The target was the Retrovirus-related Pol polyprotein from transposon TNT 1-94-like beta-barrel domain-containing protein of Hortaea werneckii.

Target sequence: MPSEMAEYWRDVRADRKRRQLEEAEAHDPSTRPCYDWYLHSGNVHFARDRSTFTSYVSLDATTLRSVAFDQTIGAAGIGHVELQVKISPQSNETRTLQLRDVFHIPTAPCNGLSDMEIGMEHNLTMSYGRPYWKMYSSGPEETPFCYGVTDRLFRLERADGLTGSRVRDDTSTLFGISTAVDQDVKIACRELYEAQSNGHRQSTSAGH

Starting minibinder, 74 residues: MKNENGGFKIKRSQLKKVLKKFKKLLEKELIKNGINPEDITREEFKEYFKDYLAREGIVLTPSDEELDKLIDEV

Modelled complex:
């Protein structure tokens, strides 16, 4: 009985210490997954983590830019991303977003959803507000599409409840997240993605 | 050592340039809509600026006091 209690408390103490180390590592932005998506006024979607992509092509020396300040931003790849989102704050209904032409930007402080790209693709109207922003179908029906919290920026409400980004956690750094690419570069990157996806499928078909 | 957040970080001087641009844009829109720019309170101006920044993808981190100082400089 006494030796069982001593062993029990030793295990409790060890487990608490392990959790504290894991929490410290999880708090480091460089080791923690980036789940947050924010709307931005640039012409491309982007994601920080390679693991976010459902399909992916590496890029050589590809330059994007900050919209507001024309600062250089490097992209490592391009691909597709799938997101589960909530459609409105009044509903539990969800939607799967299929994002194409998503640039991989390992240095990004968050993920970026281009309001221009998503709005044009799905014919959406944006309603800015507090505490929520909303997107809904253009026209009289105004069918809910997605929404999020207005928290310094317009954060997308994910259906899976996963959260985290440097933008959310770092309240001392000024960030400008709107990111753009010249149209000819965007087209070239898309064509590279399509060519490698085609070649990959062709290679897989030919192998037996 | 590479810049951890590349072209995403903003300097105070850059935010000040954005503020100058916004002030001119807001004045034009107010006049276009028949609103005297002098009728806008400091608090209304800050609210409009925060909305503008969010639409531009700019995280507003300064306290209201720091924002007031920035506005006074412009």
């Amino acid at each position: 009985m006494p030796s069982e209690m001593a062993e029990y408390w030793r295990d409790v103490r060890a487990d608490r210490k392990r959790r504290q180390l894991e929490e410290a590592e999880a708090h480091d932005p460089s080791t923690r997954p980036c789940y947050d998506w924010y709307l931005h006024s640039g012409n491309v979607h982007f994601a920080r983590d390679r693991s976010t992509f459902t399909s992916y092509v590496s890029l050589d020396a590809t330059t994007l830019r900050s919209v507001a300040f024309d600062q250089t931003i490097g992209a490592a790849g391009i691909g597709h991303v799938e997101l589960q989102v909530k459609i409105s704050p009044q509903s539990n209904e969800t939607r799967t977003l299929q994002l194409r032409d998503v640039f991989h930007i390992p240095t990004a402080p968050c993920n970026g959803l281009s309001d221009m790209e998503i709005g044009m693709e799905h014919n959406l109207t944006m309603s800015y507000g507090r505490p929520y922003w909303k997107m809904y179908s253009s026209g009289p029906e105004e069918t809910p599409f997605c929404y999020g919290v207005t928290d310094r920026l317009f954060r997308l409400e994910r259906a899976d409840g996963l959260t985290g980004s440097r933008v959310r956690d770092d309240t001392s750094t000024l960030f400008g997240i709107s990111t753009a690419v010249d149209q000819d570069v965007k087209i070239a990157c898309r064509e590279l993605y399509e060519a490698q996806s085609n070649g990959h499928r062709q290679s897989t078909s030919a192998g037996h | 050592m590479k810049n951890e957040n590349g072209g995403f970080k903003i300097k105070r001087s850059q935010l000040k340039k954005v503020l100058k641009k916004f002030k001119k844009l807001l004045e034009k829109e107010l006049i276009k809509n028949g609103i005297n720019p002098e009728d806008i309170t400091r608090e209304e101006f800050k609210e409009y600026f925060k909305d503008y920044l969010a639409r531009e993808g700019i995280v507003l981190t300064p306290s209201d006091e720091e924002l007031d100082k920035l506005i006074d400089e412009v």

All structures and effects on binding were computed predictions, and none was measured.

Mutant 1 changed binder phenylalanine 8 to isoleucine and ranked far worse than the starting design, which stayed the template. From its loop, Phe8 had nestled against target Phe46, Ile73, Ile105, Thr107, Ala108, Pro109 and Ile177, with a backbone hydrogen bond to Gly176. The mutant could not be placed reliably on the target. Isoleucine is also hydrophobic, so this largely nonpolar pocket probably needed the size and flat shape of the ring.

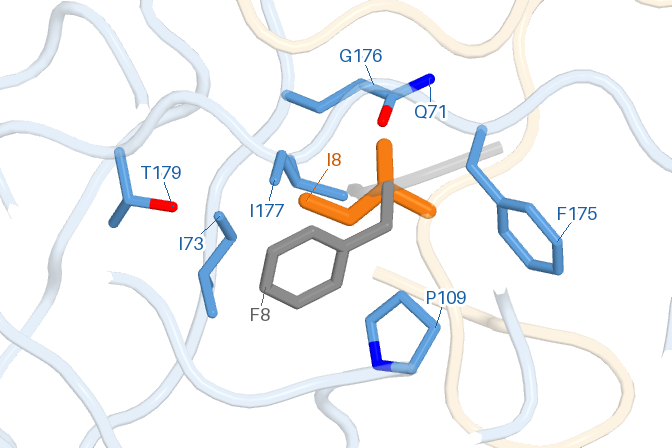
Phenylalanine 8 to isoleucine, with the old side chain gray, the new one orange and target residues, including Ile73, Pro109 and Ile177, blue. In every panel, a dashed line is a polar contact in that particular model; the discussion ignores those that don't recur across predictions.

Mutant 2, glycine 7 to tyrosine, was predicted to weaken binding. The loop glycine had made a backbone hydrogen bond to target Gln71, whereas tyrosine lay against target Ser66 and Ile73 and bonded to Thr179. Binder Lys9 also lost its bond to Gln71, and binder Asn5 let go of target Thr107 and Phe175. Making room for the ring seemed to cost the loop more than it gained.

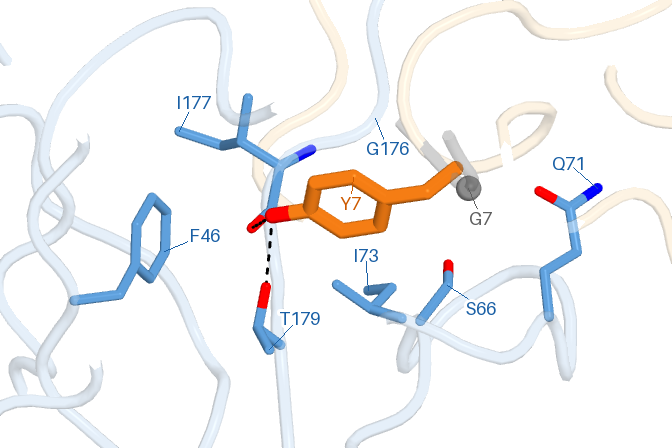
Glycine 7 to tyrosine, with target Ser66, Gln71, Ile73 and Thr179.

In mutant 3, isoleucine 10 to histidine, computed binding went down sharply. Ile10, in the same loop, had rested on target Phe69, Leu174, Phe175 and Gly176 while pairing its backbone with Leu174. No trustworthy bound arrangement emerged with histidine, whose polar ring presumably suited this greasy patch poorly.

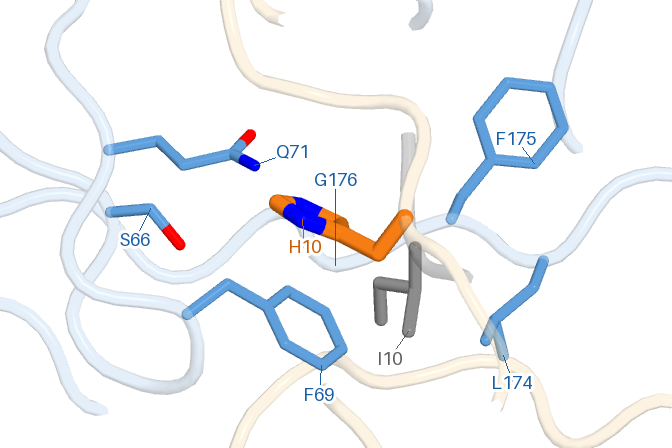
Isoleucine 10 to histidine, among target Phe69, Leu174, Phe175 and Gly176.

Mutant 4 combined lysine 50 to glutamate, arginine 55 to methionine and glycine 57 to leucine, and it ranked worse. In helix 2, Lys50 had grazed target Arg130, and glutamate found no lasting partner. Arg55 had leaned on target Tyr128 and Phe154, while methionine only brushed Ser41 and Tyr128. In the following loop, Leu57 met target Ala68, and its backbone bonded to Ser178 in place of Ile177. Binder Ile58 took over the Ile177 bond and left target Phe69, suggesting that the loop had slipped out of register. No single mutation could be blamed.

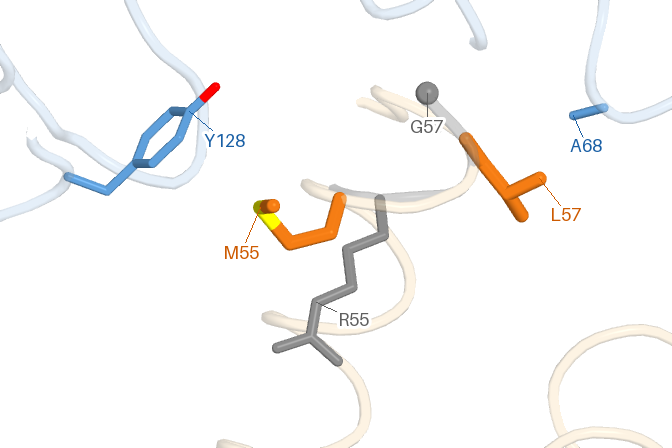
Glycine 57 to leucine and arginine 55 to methionine, with target Ala68 and Tyr128 and the old binder laid onto the new pose.

Mutant 5, glutamate 4 to glutamine, left computed binding about level, and the template was kept. Glu4 had formed a salt bridge from its loop to target Arg166, which the neutral amide hardly reached. That charge pair apparently added little, as is common for salt bridges open to water.

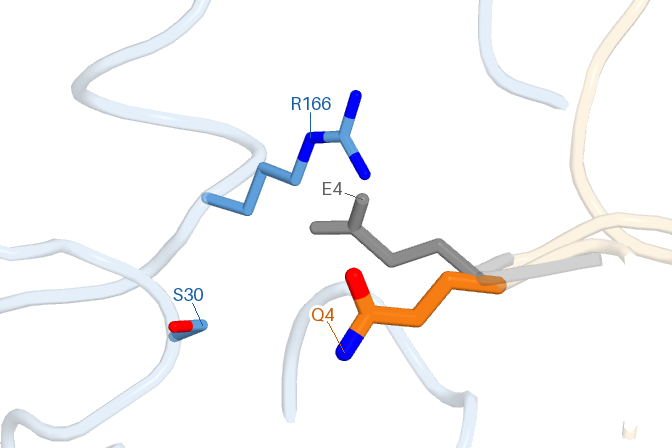
Glutamate 4 to glutamine, with target Ser30 and Arg166.

Mutant 6 carried lysine 9 to glycine, isoleucine 10 to leucine and aspartate 51 to proline. It was far less likely to bind, by the model. In the template, Lys9 had touched target Thr173 and Gln71, Ile10 had covered the hydrophobic patch, and Asp51 had paired with target Arg130. The mutant's placement was too uncertain to read contacts from. Glycine may have loosened the loop, leucine may have fitted differently, or proline may have disrupted helix 2.

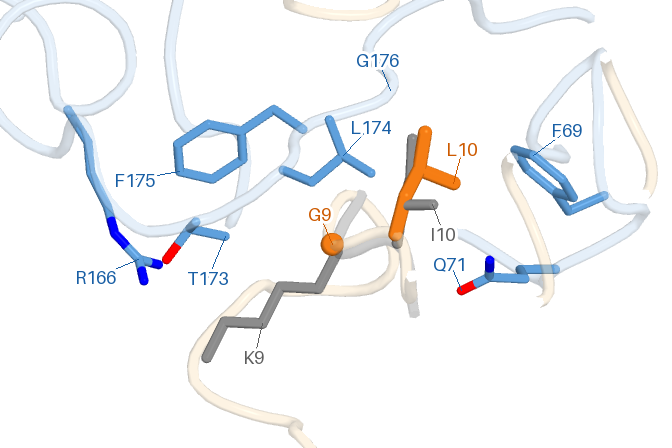
Isoleucine 10 to leucine and lysine 9 to glycine, with target Phe69, Gln71, Thr173 and Leu174.

With mutant 7, isoleucine 10 to valine, computed binding went down. Valine kept the backbone bond and the packing against target Phe69, Leu174 and Phe175, but no longer reached Gly176. Farther off, binder Arg55 lost target Tyr128, and binder Thr61 lost target Thr171 and Thr173. Being a carbon smaller, valine probably filled the patch less completely.

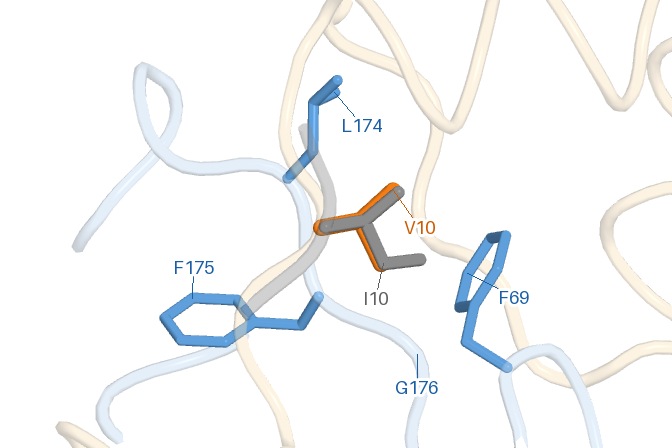
Isoleucine 10 to valine, beside target Phe69, Leu174, Phe175 and Gly176.

Mutant 8 changed glutamate 56 to histidine at the end of helix 2 and ranked worse. The backbone of Glu56 had hydrogen-bonded to target Ser178, whereas histidine only skimmed Ser178 and Ser41. The new side chain may have nudged the main chain out of bonding position.

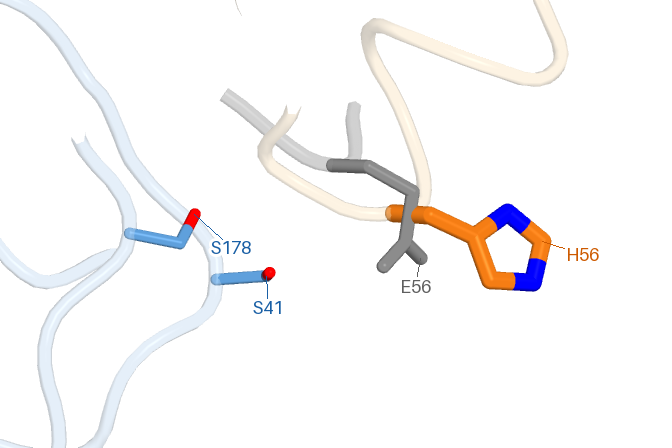
Glutamate 56 to histidine, with target Ser41 and Ser178.

Mutant 9, phenylalanine 8 to aspartate, was predicted to weaken binding greatly. The ring's packing around target Phe46, Pro109 and Ile177 was gone, and no dependable complex was found. A short, charged side chain would be expected to leave the pocket unfilled and to resist giving up its water.

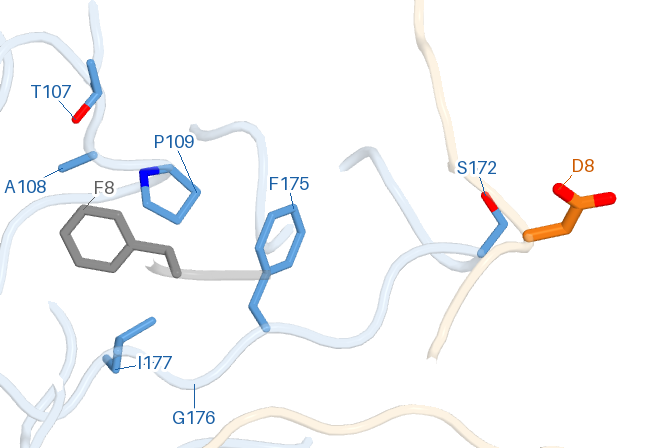
Phenylalanine 8 to aspartate, laid onto the template's pose, with target Thr107, Ala108, Pro109 and Ile177.

Mutant 10, arginine 55 to isoleucine, ranked better and became the template. From helix 2, isoleucine lay against target Tyr128 and Phe154 just as arginine had, so the contacts alone did not explain the gain. A compact hydrocarbon side chain may have served these aromatic rings at less cost than a long, flexible, charged one.

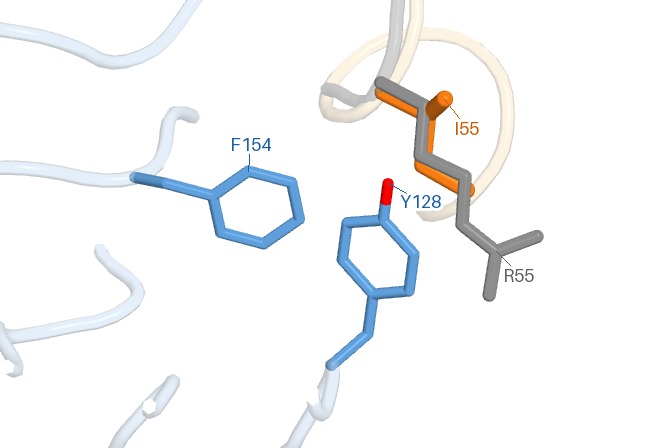
Arginine 55 to isoleucine, with target Tyr128 and Phe154.

Mutant 11 brought together lysine 9 to glutamate, alanine 54 to proline and threonine 61 to aspartate. Computed binding fell below that of the new template. Glu9 turned a like-charge encounter with target Arg166 into a salt bridge, but lacked lysine's backbone bond to Gln71 and its contact with Phe175. Pro54 kept target Phe154 and added Leu153. Asp61 gave up threonine's packing on target Thr171 and scarcely reached Arg152. Proline strain in helix 2 or the lost contacts could have outweighed the new charge pair, though the effects were not separable.

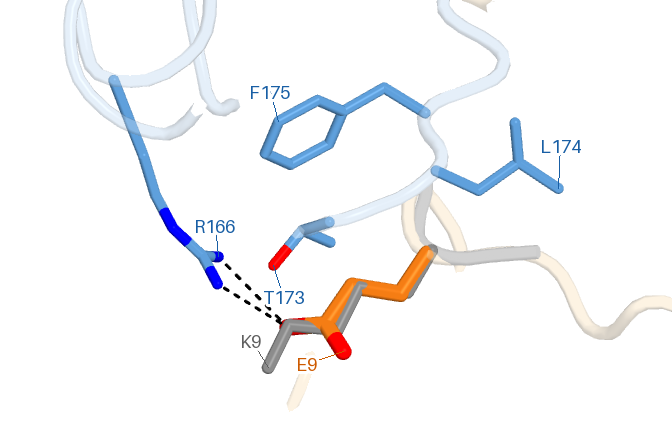
Lysine 9 to glutamate, with target Arg166, Thr173, Leu174 and Phe175.

Mutant 12 carried asparagine 5 to tyrosine, leucine 60 to alanine and threonine 61 to aspartate, all in loops. By the model it was more likely to bind, and all three mutations entered the template. In the outgoing template, Asn5 had only brushed the target. Tyrosine spread over target Pro109, Arg166, Thr173 and Phe175 and hydrogen-bonded to Arg166 and Asp170. Position 60 remained marginal, Asp61 moved from target Thr171 to Arg152, and binder Val59 exchanged target Arg152 for Val167. Tyrosine's ring and hydroxyl offered a plausible explanation, as did an acid beside an arginine, but none of the mutations was tested alone.

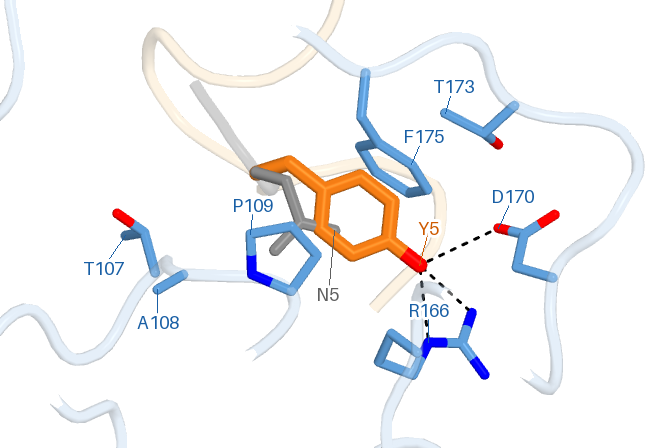
Asparagine 5 to tyrosine, with target Pro109, Arg166, Asp170, Thr173 and Phe175.

Mutant 13, phenylalanine 8 to valine, ranked far worse. Phe8 had still occupied the pocket lined by target Phe46, Ile73 and Ile105, and with valine the model settled on no convincing placement. As with isoleucine, a branched aliphatic group seemed unable to stand in for the ring.

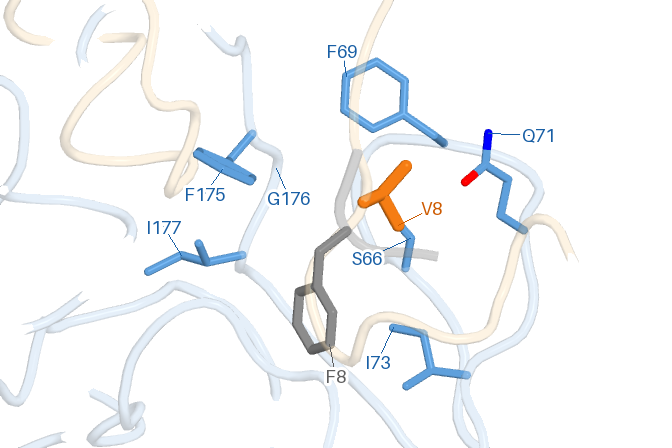
Phenylalanine 8 to valine, with target Ile73, Phe175, Gly176 and Ile177.

Mutant 14, glycine 57 to asparagine, made no appreciable difference to predicted binding and was not carried forward. Asparagine preserved the backbone bond to target Ile177, touched His40 and added hydrogen bonds to Ser41 and Ser178. Meanwhile binder Ile55 came away from target Tyr128 and Phe154, and binder Glu56 lost its bond to Ser178. The gains and losses appeared to cancel.

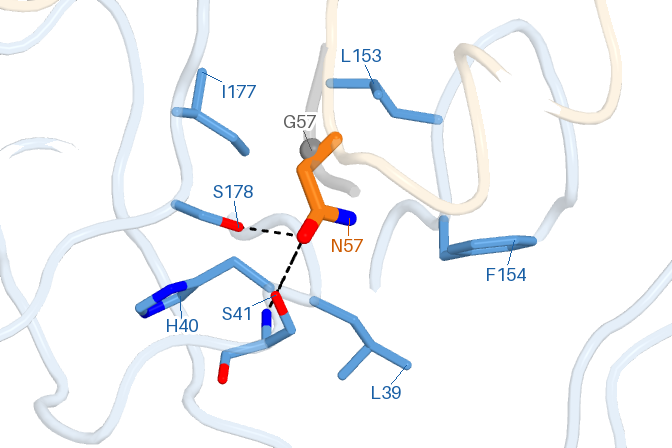
Glycine 57 to asparagine, with target His40, Ser41, Ile177 and Ser178.

In mutant 15, phenylalanine 8 to arginine, computed binding dropped steeply. The template's well-packed ring gave way to a complex too uncertain to interpret. Arginine had ample length, but its charge was probably unwelcome among the pocket's nonpolar side chains.

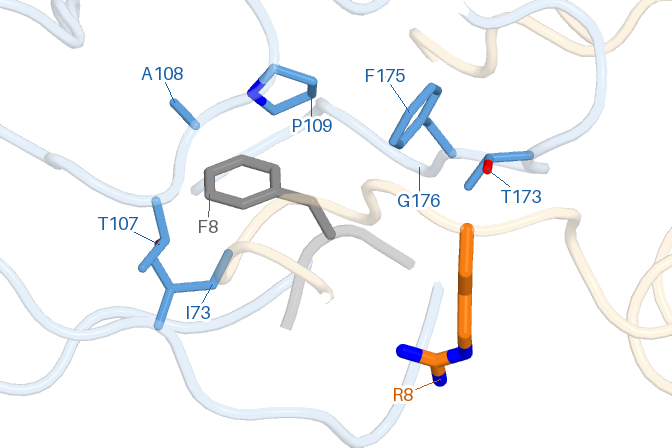
Phenylalanine 8 to arginine, laid onto the template's pose, with target Ile73, Thr107, Pro109 and Phe175.

Mutant 16, valine 59 to alanine, was predicted to strengthen binding and became the template. This loop residue kept its packing on target Leu153 and Phe175 and its backbone bond to Phe175, but lost Val167. Binder Tyr5 also gave up target Asp170 and Thr173. These losses did not account for the improvement, although a smaller side chain may have let the backbone sit more comfortably.

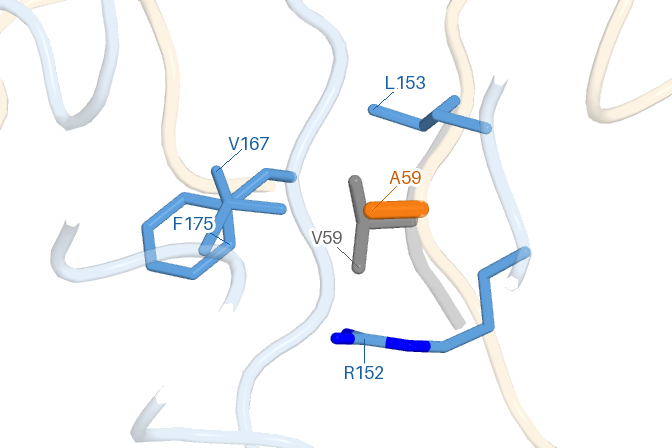
Valine 59 to alanine, with target Arg152, Leu153, Val167 and Phe175.

Mutant 17 combined glycine 7 to leucine, isoleucine 10 to leucine and isoleucine 55 to lysine, and it ranked worse than the template. Leu7 lost glycine's backbone bond to target Gln71, only grazing that residue and Thr72. Leu10 retained isoleucine's contacts and added target Gly176, and Lys55 still lay on target Tyr128 and Phe154. Binder Tyr5, however, detached from target Pro109 and Arg166, and binder Lys9 came near the like charge of Arg166. Bulk at position 7 may again have disturbed the loop, and a charge at 55 may have hurt, but the mutations could not be judged separately.

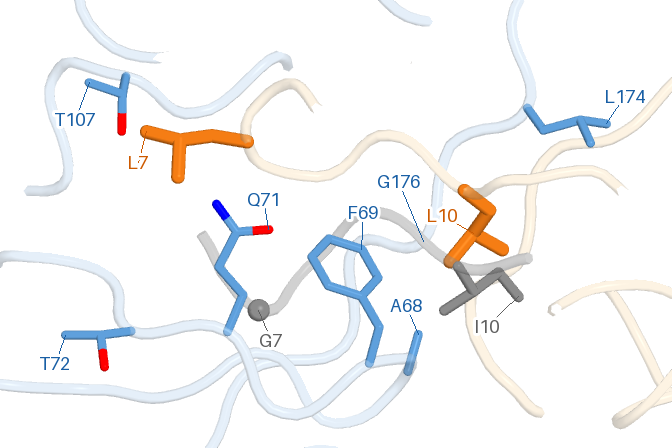
Isoleucine 10 to leucine and glycine 7 to leucine, with target Phe69, Gln71, Thr72, Leu174 and Gly176.

The best design overall was mutant 16, which ranked far better than the start and had a confidently predicted interface. It carried asparagine 5 to tyrosine, arginine 55 to isoleucine, valine 59 to alanine, leucine 60 to alanine and threonine 61 to aspartate.

Final sequence: MKNEYGGFKIKRSQLKKVLKKFKKLLEKELIKNGINPEDITREEFKEYFKDYLAIEGIAADPSDEELDKLIDEV

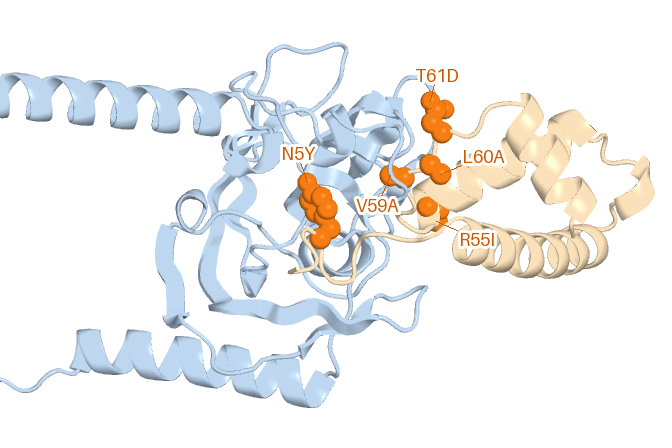
The whole final complex, with the target pale blue, the binder pale orange and side chains that differ from the start as orange spheres.

The predictions favored a binder that held the target's Leu174 to Ser178 stretch through backbone hydrogen bonds from positions 8, 10, 56, 57 and 59, with hydrophobic packing around them. Position 8 called for phenylalanine, since aliphatic and charged replacements all ranked far worse, though no other aromatic residue was tried. Position 10 preferred isoleucine to the smaller valine and especially to polar histidine. Binder Gln14, Val18 and Ile58 helped it cover target Phe69, while binder Asp51 paired with target Arg130.

Around that core, the model favored isoleucine over arginine at 55, against target Tyr128 and Phe154, and a small alanine at 59. Tyr5, Ala60 and Asp61 were favored as a group. The predictions argued against bulk in place of Gly7, histidine at 56 and, less certainly, leucine at 57 or proline in helix 2, which appeared only alongside other mutations. Added side-chain contacts brought no predicted benefit when they came at the expense of the backbone bonds to target Gln71 or Ser178.